The target is a protein involved in cell division, from Eubacteriales.

Target sequence: MIKQNLFQEADTYRDRLKTARAIPADERASLDRYFRIGLSYSSNALEGNALTLEETKLLLVKGTVSGEKPLKAYLEVVGHANAYDYMLSCARDPQAAPTEDMIKKLHFLFYQKIDLDSAGVYRDMPVYIPGTEYIPPLSEDVPHLMSHFIDQIQSSAATLHPIERAAMALKRLLDIHPFTDGNGRTGRLLMNYLLIRDGYSAVSISPDRKEAYVKALIEAQTRKNPDPFIELIAQCVLDTEKDYCRLLKLED

Starting nanobody, numbered sequentially along the chain: QVQLQESGGGLVQAGGSLRLSCTYSGQGFDERIMGWFRQAPGKERETVATISGRGDLTQYADAVKGRFTISRDNAKDTVYLEMNSLKPEDTAVYYCASLNTGWFEPLTYNWGQGTQVTVSS

In silico complex, binder last:
Amino acid sequence: MIKQNLFQEADTYRDRLKTARAIPADERASLDRYFRIGLSYSSNALEGNALTLEETKLLLVKGTVSGEKPLKAYLEVVGHANAYDYMLSCARDPQAAPTEDMIKKLHFLFYQKIDLDSAGVYRDMPVYIPGTEYIPPLSEDVPHLMSHFIDQIQSSAATLHPIERAAMALKRLLDIHPFTDGNGRTGRLLMNYLLIRDGYSAVSISPDRKEAYVKALIEAQTRKNPDPFIELIAQCVLDTEKDYCRLLKLED
Amino acid sequence: QVQLQESGGGLVQAGGSLRLSCTYSGQGFDERIMGWFRQAPGKERETVATISGRGDLTQYADAVKGRFTISRDNAKDTVYLEMNSLKPEDTAVYYCASLNTGWFEPLTYNWGQGTQVTVSS
Repeated sequence: MIKQNLFQEADTYRDRLKTARAIPADERASLDRYFRIGLSYSSNALEGNALTLEETKLLLVKGTVSGEKPLKAYLEVVGHANAYDYMLSCARDPQAAPTEDMIKKLHFLFYQKIDLDSAGVYRDMPVYIPGTEYIPPLSEDVPHLMSHFIDQIQSSAATLHPIERAAMALKRLLDIHPFTDGNGRTGRLLMNYLLIRDGYSAVSISPDRKEAYVKALIEAQTRKNPDPFIELIAQCVLDTEKDYCRLLKLED
Repeated sequence: QVQLQESGGGLVQAGGSLRLSCTYSGQGFDERIMGWFRQAPGKERETVATISGRGDLTQYADAVKGRFTISRDNAKDTVYLEMNSLKPEDTAVYYCASLNTGWFEPLTYNWGQGTQVTVSS
């Protein structure tokens, strides 16, 4: 019930944005830069990156390193922006489809400057996720699970609302935990690929929602209760669509 | 409710062969990733072999490649492990496992009780 109401409201905003006319090319480019910067900030902040939105913007726009954070924090921002560009190009390519190679390339572009040997390569060791009782599958199962996961993404298109499908794709990637690190950023990029293909805006999960996001994910992973997670993603879609509408009015 | 029952373990001389069986009780066997795992005393449980629901994808630990074969019979809800050229280091309790890959299900294993395989030199 709550889930279905959120889907309906998000679809109303999606359809309104689809029928908006004559967005000037410079305004569209400005919006694209806004989301590129915003998602690099928010997705990295969900994983504990301490760079601020302004520090992120300075880095991506001007190449200016500001603040006194570890090098890894800046590499995550740049890597996310590069992976985002690839995700967006795939989402706008009618011939593209979700594949294992796409997921590996998202991770590679995100992680290559952080640790080249791990970038785009499935883990071969167990992983531990702090703060949860959920235990990811054995590394030997990851290739089978990722192949099956791609089939599940495709088959769910006939039966699930697009937001539900994208949220479940994010959750299942995090369940499998195929990489040693960077699963959260990679999974959110995959979710955004699916959403953009279905006509939604790119979704930002605000760092202010981190506690609720982590709690809902654990609930879905341990108790067969994915609705709180799906509803949180749907609310984030709606919030982002409202931001998109606001920015369009501000640029008029 | 998923239940897994292993059979076929026992004592065998080095170079010998055994066939393990695991009977699955529950729904959806043909959609489950099945596997054989083993645990020697004082060691962590390790993967031996896994097989996809359709049976078209198999994977093996390096230590058993070329000697062990995993297979499944979806008509009998049974998974098998053919173990050939057995070595003393293959001595362990062997567990059958089922991984539930349902889209809305938690991604978790169901385990059998285990069957002892002992390879004497």

All structures and outcomes below are computed predictions, plausible but not verified by measurement.

## Design 1

If I to V at position 33 and T to A at position 101 are applied to the binder, binding is predicted to go down. In CDR1, valine still touches target H144 but loses L145. In CDR3, alanine keeps the backbone hydrogen bonds to target Q152 and R172 but gives up threonine's packing and hydrogen bond with H148. Either shortening could be responsible, and neither is kept.

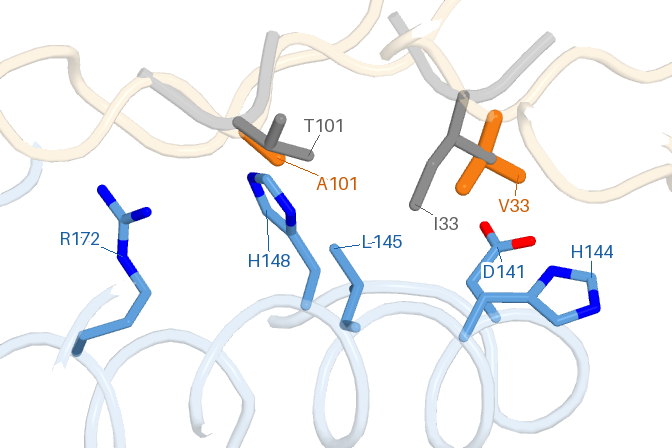
Binder T to A at position 101 and I to V at position 33 near target H144, L145 and H148, with old side chains gray, new ones orange and target residues blue. Dashes in these pictures mark polar contacts in a single prediction; the description keeps to bonds found in a majority of the models.

## Design 2

Bottom line on M to V at position 34 and G to L at position 53: improved predicted binding. Neither residue at position 34 makes steady target contact. In CDR2, leucine rests against target H148, which glycine does not reach. This added packing plausibly explains the gain, although it is not tested alone. Both mutations carry forward.

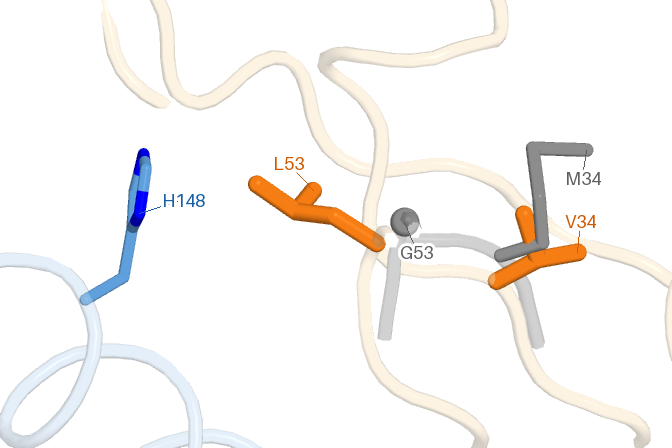
Binder G to L at position 53 and M to V at position 34, with target H148.

## Design 3

Relative to the best design so far, T to Q at position 50 with T to F at position 101 is predicted to strongly disfavor complex formation. Glutamine hydrogen-bonds to target D141 instead of H144. Phenylalanine packs broadly, including against target L145, F149 and I176, but loses the H148 hydrogen bond. Binder F37, L99 and L107 also lose contacts, suggesting that the larger side chains unsettle the fit. Both are discarded.

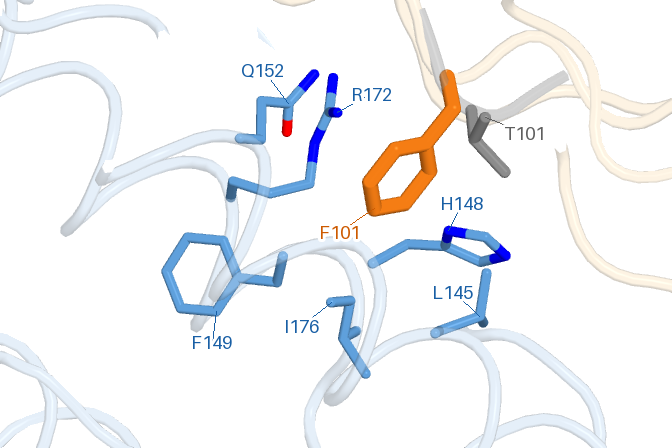
Binder T to F at position 101 among target L145, H148, F149 and I176.

## Design 4

The modelled effect of G to S at position 28, L to V at position 53, L to R at position 57 and T to K at position 108 is neutral. Valine preserves packing against target H148, and arginine trades a marginal touch on target H144 for a hydrogen bond to S147. Binder positions 28 and 108 remain without steady contact. None is adopted.

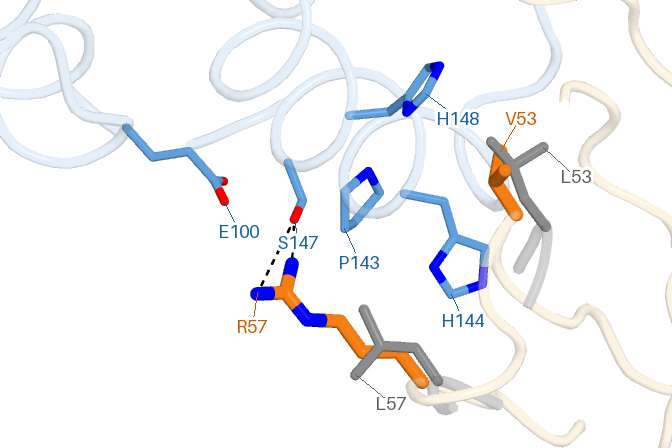
Binder L to R at position 57 and L to V at position 53 near target H144, S147 and H148.

## Design 5

If the binder receives I to F at position 33, T to N at position 50, L to W at position 53 and L to Q at position 99, binding is expected to fall sharply. Phenylalanine leaves target L145 and joins tryptophan against H148, possibly crowding it. Asparagine adds a hydrogen bond to target D141, while glutamine loses contact there. Binder T47 also loses its hydrogen bond to target E140. The set is dropped.

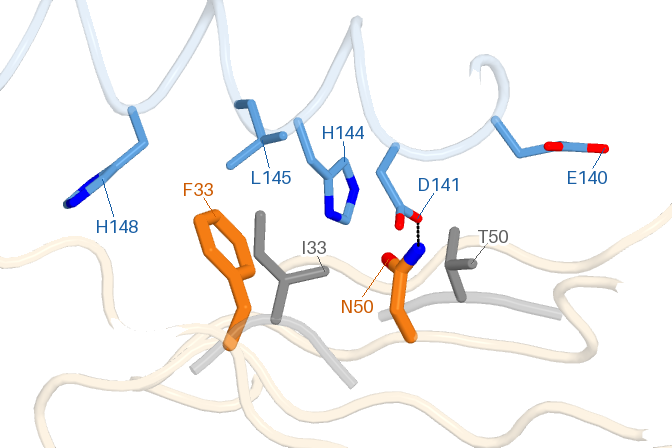
Binder I to F at position 33 and T to N at position 50 near target D141, H144 and H148.

## Design 6

Bottom line on I to G at position 33, L to F at position 53, P to V at position 106 and Y to S at position 109: much poorer predicted binding. Glycine abandons target H144 and L145, and serine loses tyrosine's contacts with target P137, L138 and D141. Phenylalanine retains target H148, while valine shifts from target K224 to Q221 and T222. Binder framework residues F37 and T47 also disengage, so lost contact area is a likely cause. Nothing is kept.

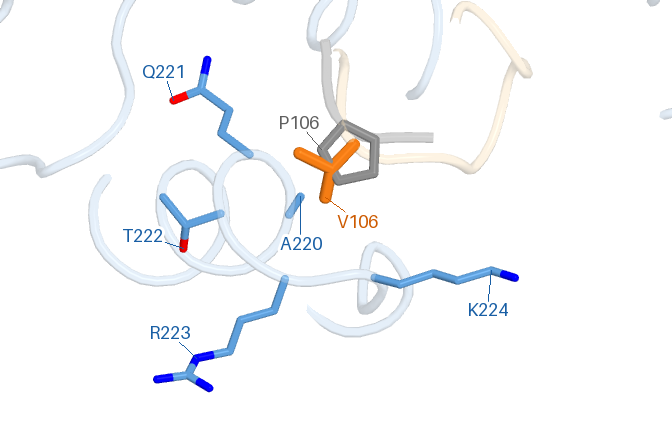
Binder P to V at position 106 beside target Q221, T222 and K224.

## Design 7

Relative to the best design so far, S to N at position 52, L to Q at position 99, W to F at position 103 and Y to R at position 109 are predicted to favor complex formation. Asparagine packs against target H144, which serine only grazes, and glutamine preserves contact with target D141 and L145. Phenylalanine stays against target F149, Q152, M168 and R172, without tryptophan's reach to S156 and A169.

Arginine replaces tyrosine's hydrogen bonds with a salt bridge to the acidic target D141, keeping L138 packing but losing P137. Binder Q59 gains hydrogen bonds to target H144 and the E140 backbone. No single mutation can take the credit, and all four carry forward.

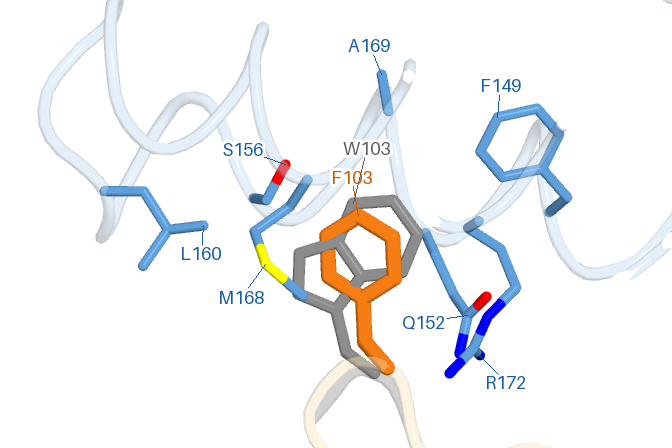
Binder W to F at position 103 among target F149, Q152, M168 and R172.

## Design 8

The computed effect of I to L at position 33 and L to H at position 107 is severely detrimental. No reliable bound arrangement emerges, so new contacts cannot be assigned. Binder L107 otherwise lies against target P137, R172, D175 and I176, a site that may suit a polar ring poorly. Both mutations are rejected.

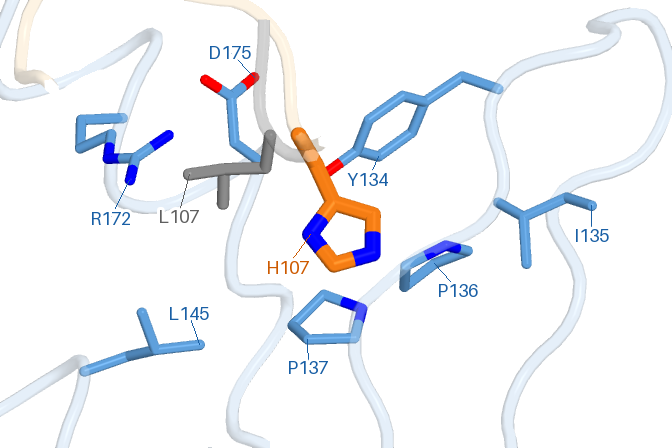
Binder L to H at position 107 with target P137, R172 and D175.

## Design 9

If N to Y at position 52 and L to V at position 53 are applied, predicted binding stays about flat. Tyrosine keeps target H144 and adds a hydrogen bond to D141, while valine touches target H144 as well as H148. Contacts lost by binder T50, L57 and Q59 may offset these gains. The best design so far stands.

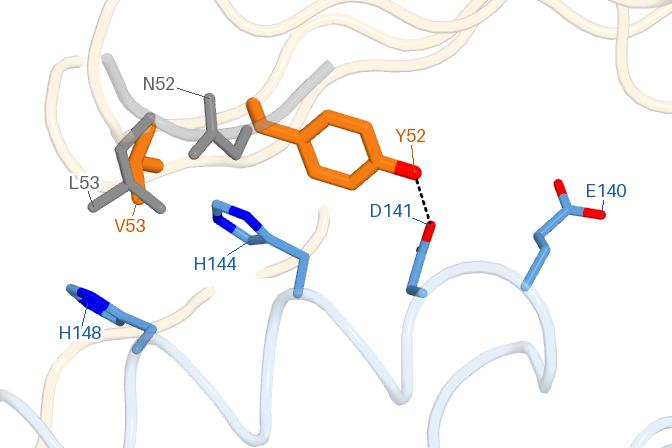
Binder N to Y at position 52 and L to V at position 53 near target D141, H144 and H148.

## Design 10

Bottom line on N to S at position 52 and R to Y at position 109, both reversions: far poorer modelled binding. Serine loses target H144, and tyrosine offers hydrogen bonds in place of the salt bridge to target D141. Binder Q59 loses its hydrogen bonds too. N52, R109 or both therefore appear important in a binder carrying Q99 and F103, and they stay.

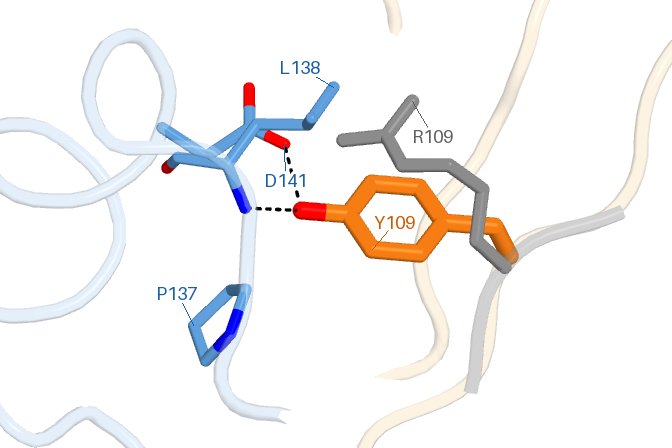
Binder R to Y at position 109 beside target P137, L138 and D141.

## Design 11

Relative to the best design so far, I to M at position 33, N to S at position 52, T to E at position 101 and P to Y at position 106 are expected to strongly disfavor complex formation. The replaced residues contact target H144, L145, H148, R223 and K224, among others. The variant cannot be placed with confidence, leaving the cause unresolved, and it is set aside.

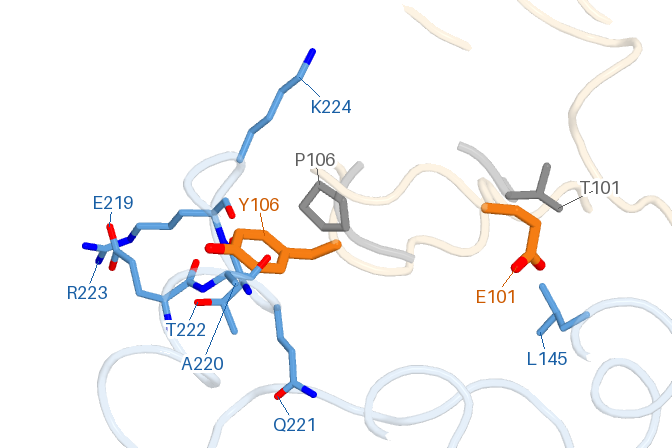
Binder P to Y at position 106 and T to E at position 101, overlaid on the earlier design's pose, with target L145, R223 and K224.

## Design 12

The predicted effect of I to Y at position 33 and N to V at position 100 is highly detrimental. Tyrosine retains target H144 but loses L145, and valine loses asparagine's faint contact with that same leucine. Binder T50, N52 and L53 lose contacts with target H144 or H148, suggesting that the ring displaces CDR2. Neither mutation is kept.

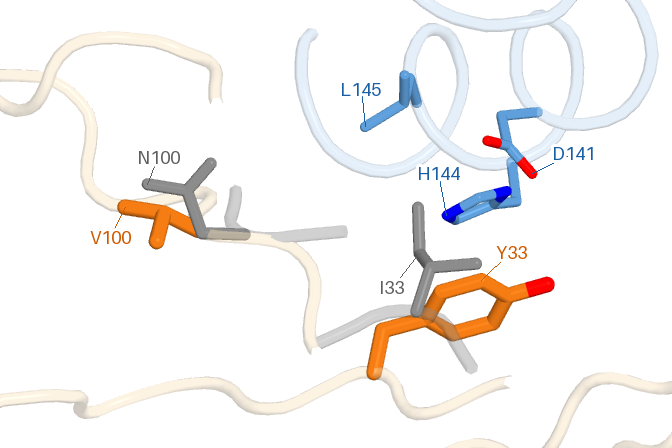
Binder I to Y at position 33 and N to V at position 100 near target H144 and L145.

## Design 13

If the binder takes I to R at position 51, L to Y at position 57, G to L at position 102 and L to P at position 107, computed binding drops steeply. Contacts at positions 51 and 102 are unchanged, and tyrosine adds target P143. Proline gains target Y134 and L145 but loses R172 and I176, while binder Q59 detaches from target E140 and H144. Proline's rigidity may reshape CDR3, though its role is not isolated. The set is discarded.

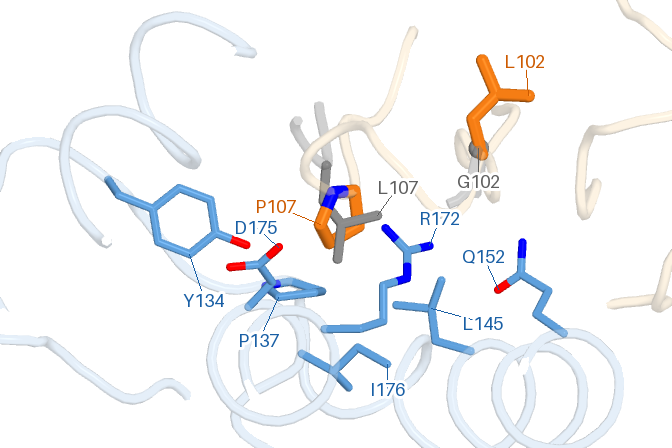
Binder L to P at position 107 and G to L at position 102 near target Y134, R172 and I176.

## Design 14

Bottom line on F to D at position 103 and L to H at position 107: much weaker predicted binding. No trustworthy complex is obtained. Aspartate would put a charge where phenylalanine meets the nonpolar target F149 and M168, which is probably costly, and the histidine recurs from design 8. Neither is retained.

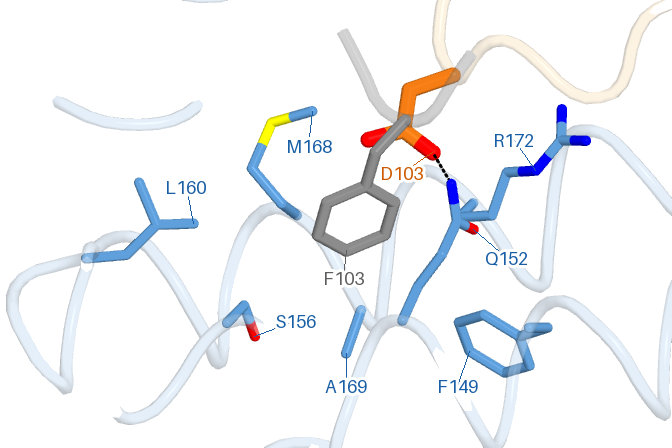
Binder F to D at position 103 with target F149, M168 and R172.

## Design 15

Relative to the best design so far, L to D at position 57 and L to E at position 107 are modelled as strongly disfavoring complex formation. Aspartate still touches target H144. Glutamate forms a salt bridge with target R172 but loses I176 and approaches the like-charged D175, so repulsion and lost nonpolar packing may outweigh the bridge. Binder Q59 and G102 also lose hydrogen bonds. Both mutations are dropped.

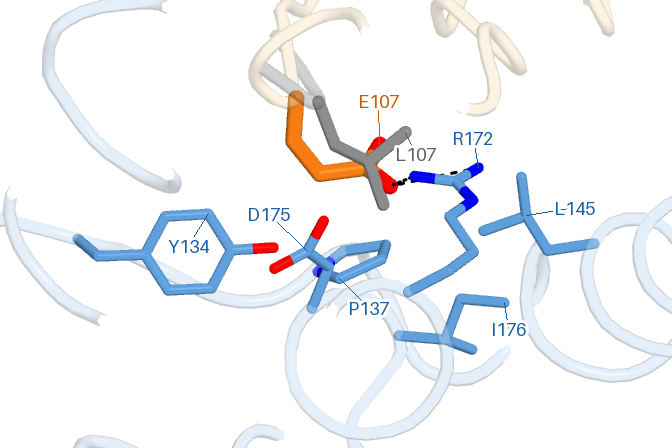
Binder L to E at position 107 near target R172, D175 and I176.

## Design 16

The predicted effect of L to Y at position 53 and R to I at position 109 is roughly neutral. Tyrosine keeps target H148 and adds a hydrogen bond to D151. Isoleucine keeps target L138 but forfeits the D141 salt bridge, which may be dispensable or compensated by the new bond. Neither is adopted.

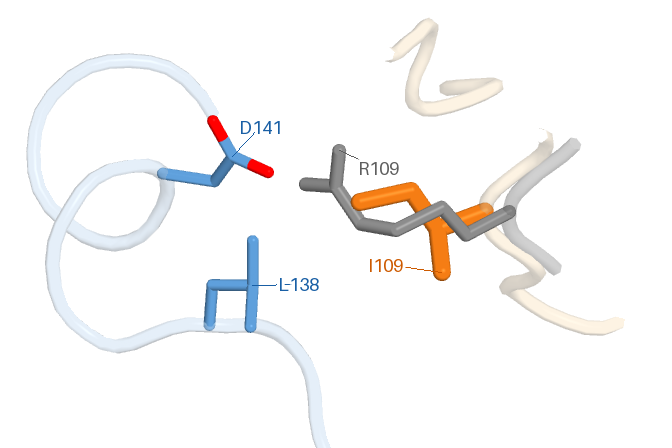
Binder R to I at position 109 beside target L138 and D141.

## What the predictions favor

Design 7 is the best overall, with far better predicted binding than the start and a confidently modelled interface. Its mutations leave the binder with V34, N52, L53, Q99, F103 and R109.

Final sequence: QVQLQESGGGLVQAGGSLRLSCTYSGQGFDERIVGWFRQAPGKERETVATINLRGDLTQYADAVKGRFTISRDNAKDTVYLEMNSLKPEDTAVYYCASQNTGFFEPLTRNWGQGTQVTVSS

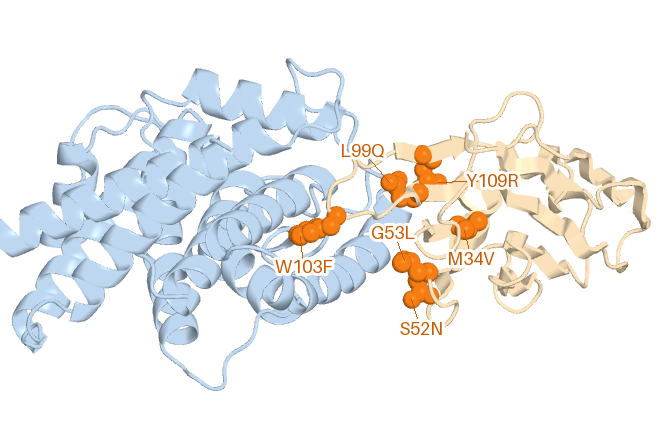
The final complex, with the target pale blue, the binder pale orange and side chains that differ from the start as orange spheres.

The predictions favor close coverage of target H144, L145 and H148 by binder I33, T50, N52 and T101. Position 53 appears to benefit from a side chain that reaches target H148, with leucine, valine and tyrosine occurring in comparable designs. Binder framework residues F37 and T47 extend the interface to target L138 and E140, and Q59 hydrogen-bonds to target E140 and H144.

In CDR3, they favor an aromatic ring at 103 against target F149 and M168, leucine at 107 against target P137 and I176, and backbone hydrogen bonds to target R172. Position 109 seems to need enough length to pack against target L138, with arginine also pairing with target D141.

The changes to avoid are replacing binder I33 or T101, putting a charge at 103, shrinking 109 to serine, and placing histidine, proline or glutamate at 107. Each is tested only alongside other mutations, so these preferences remain inferences.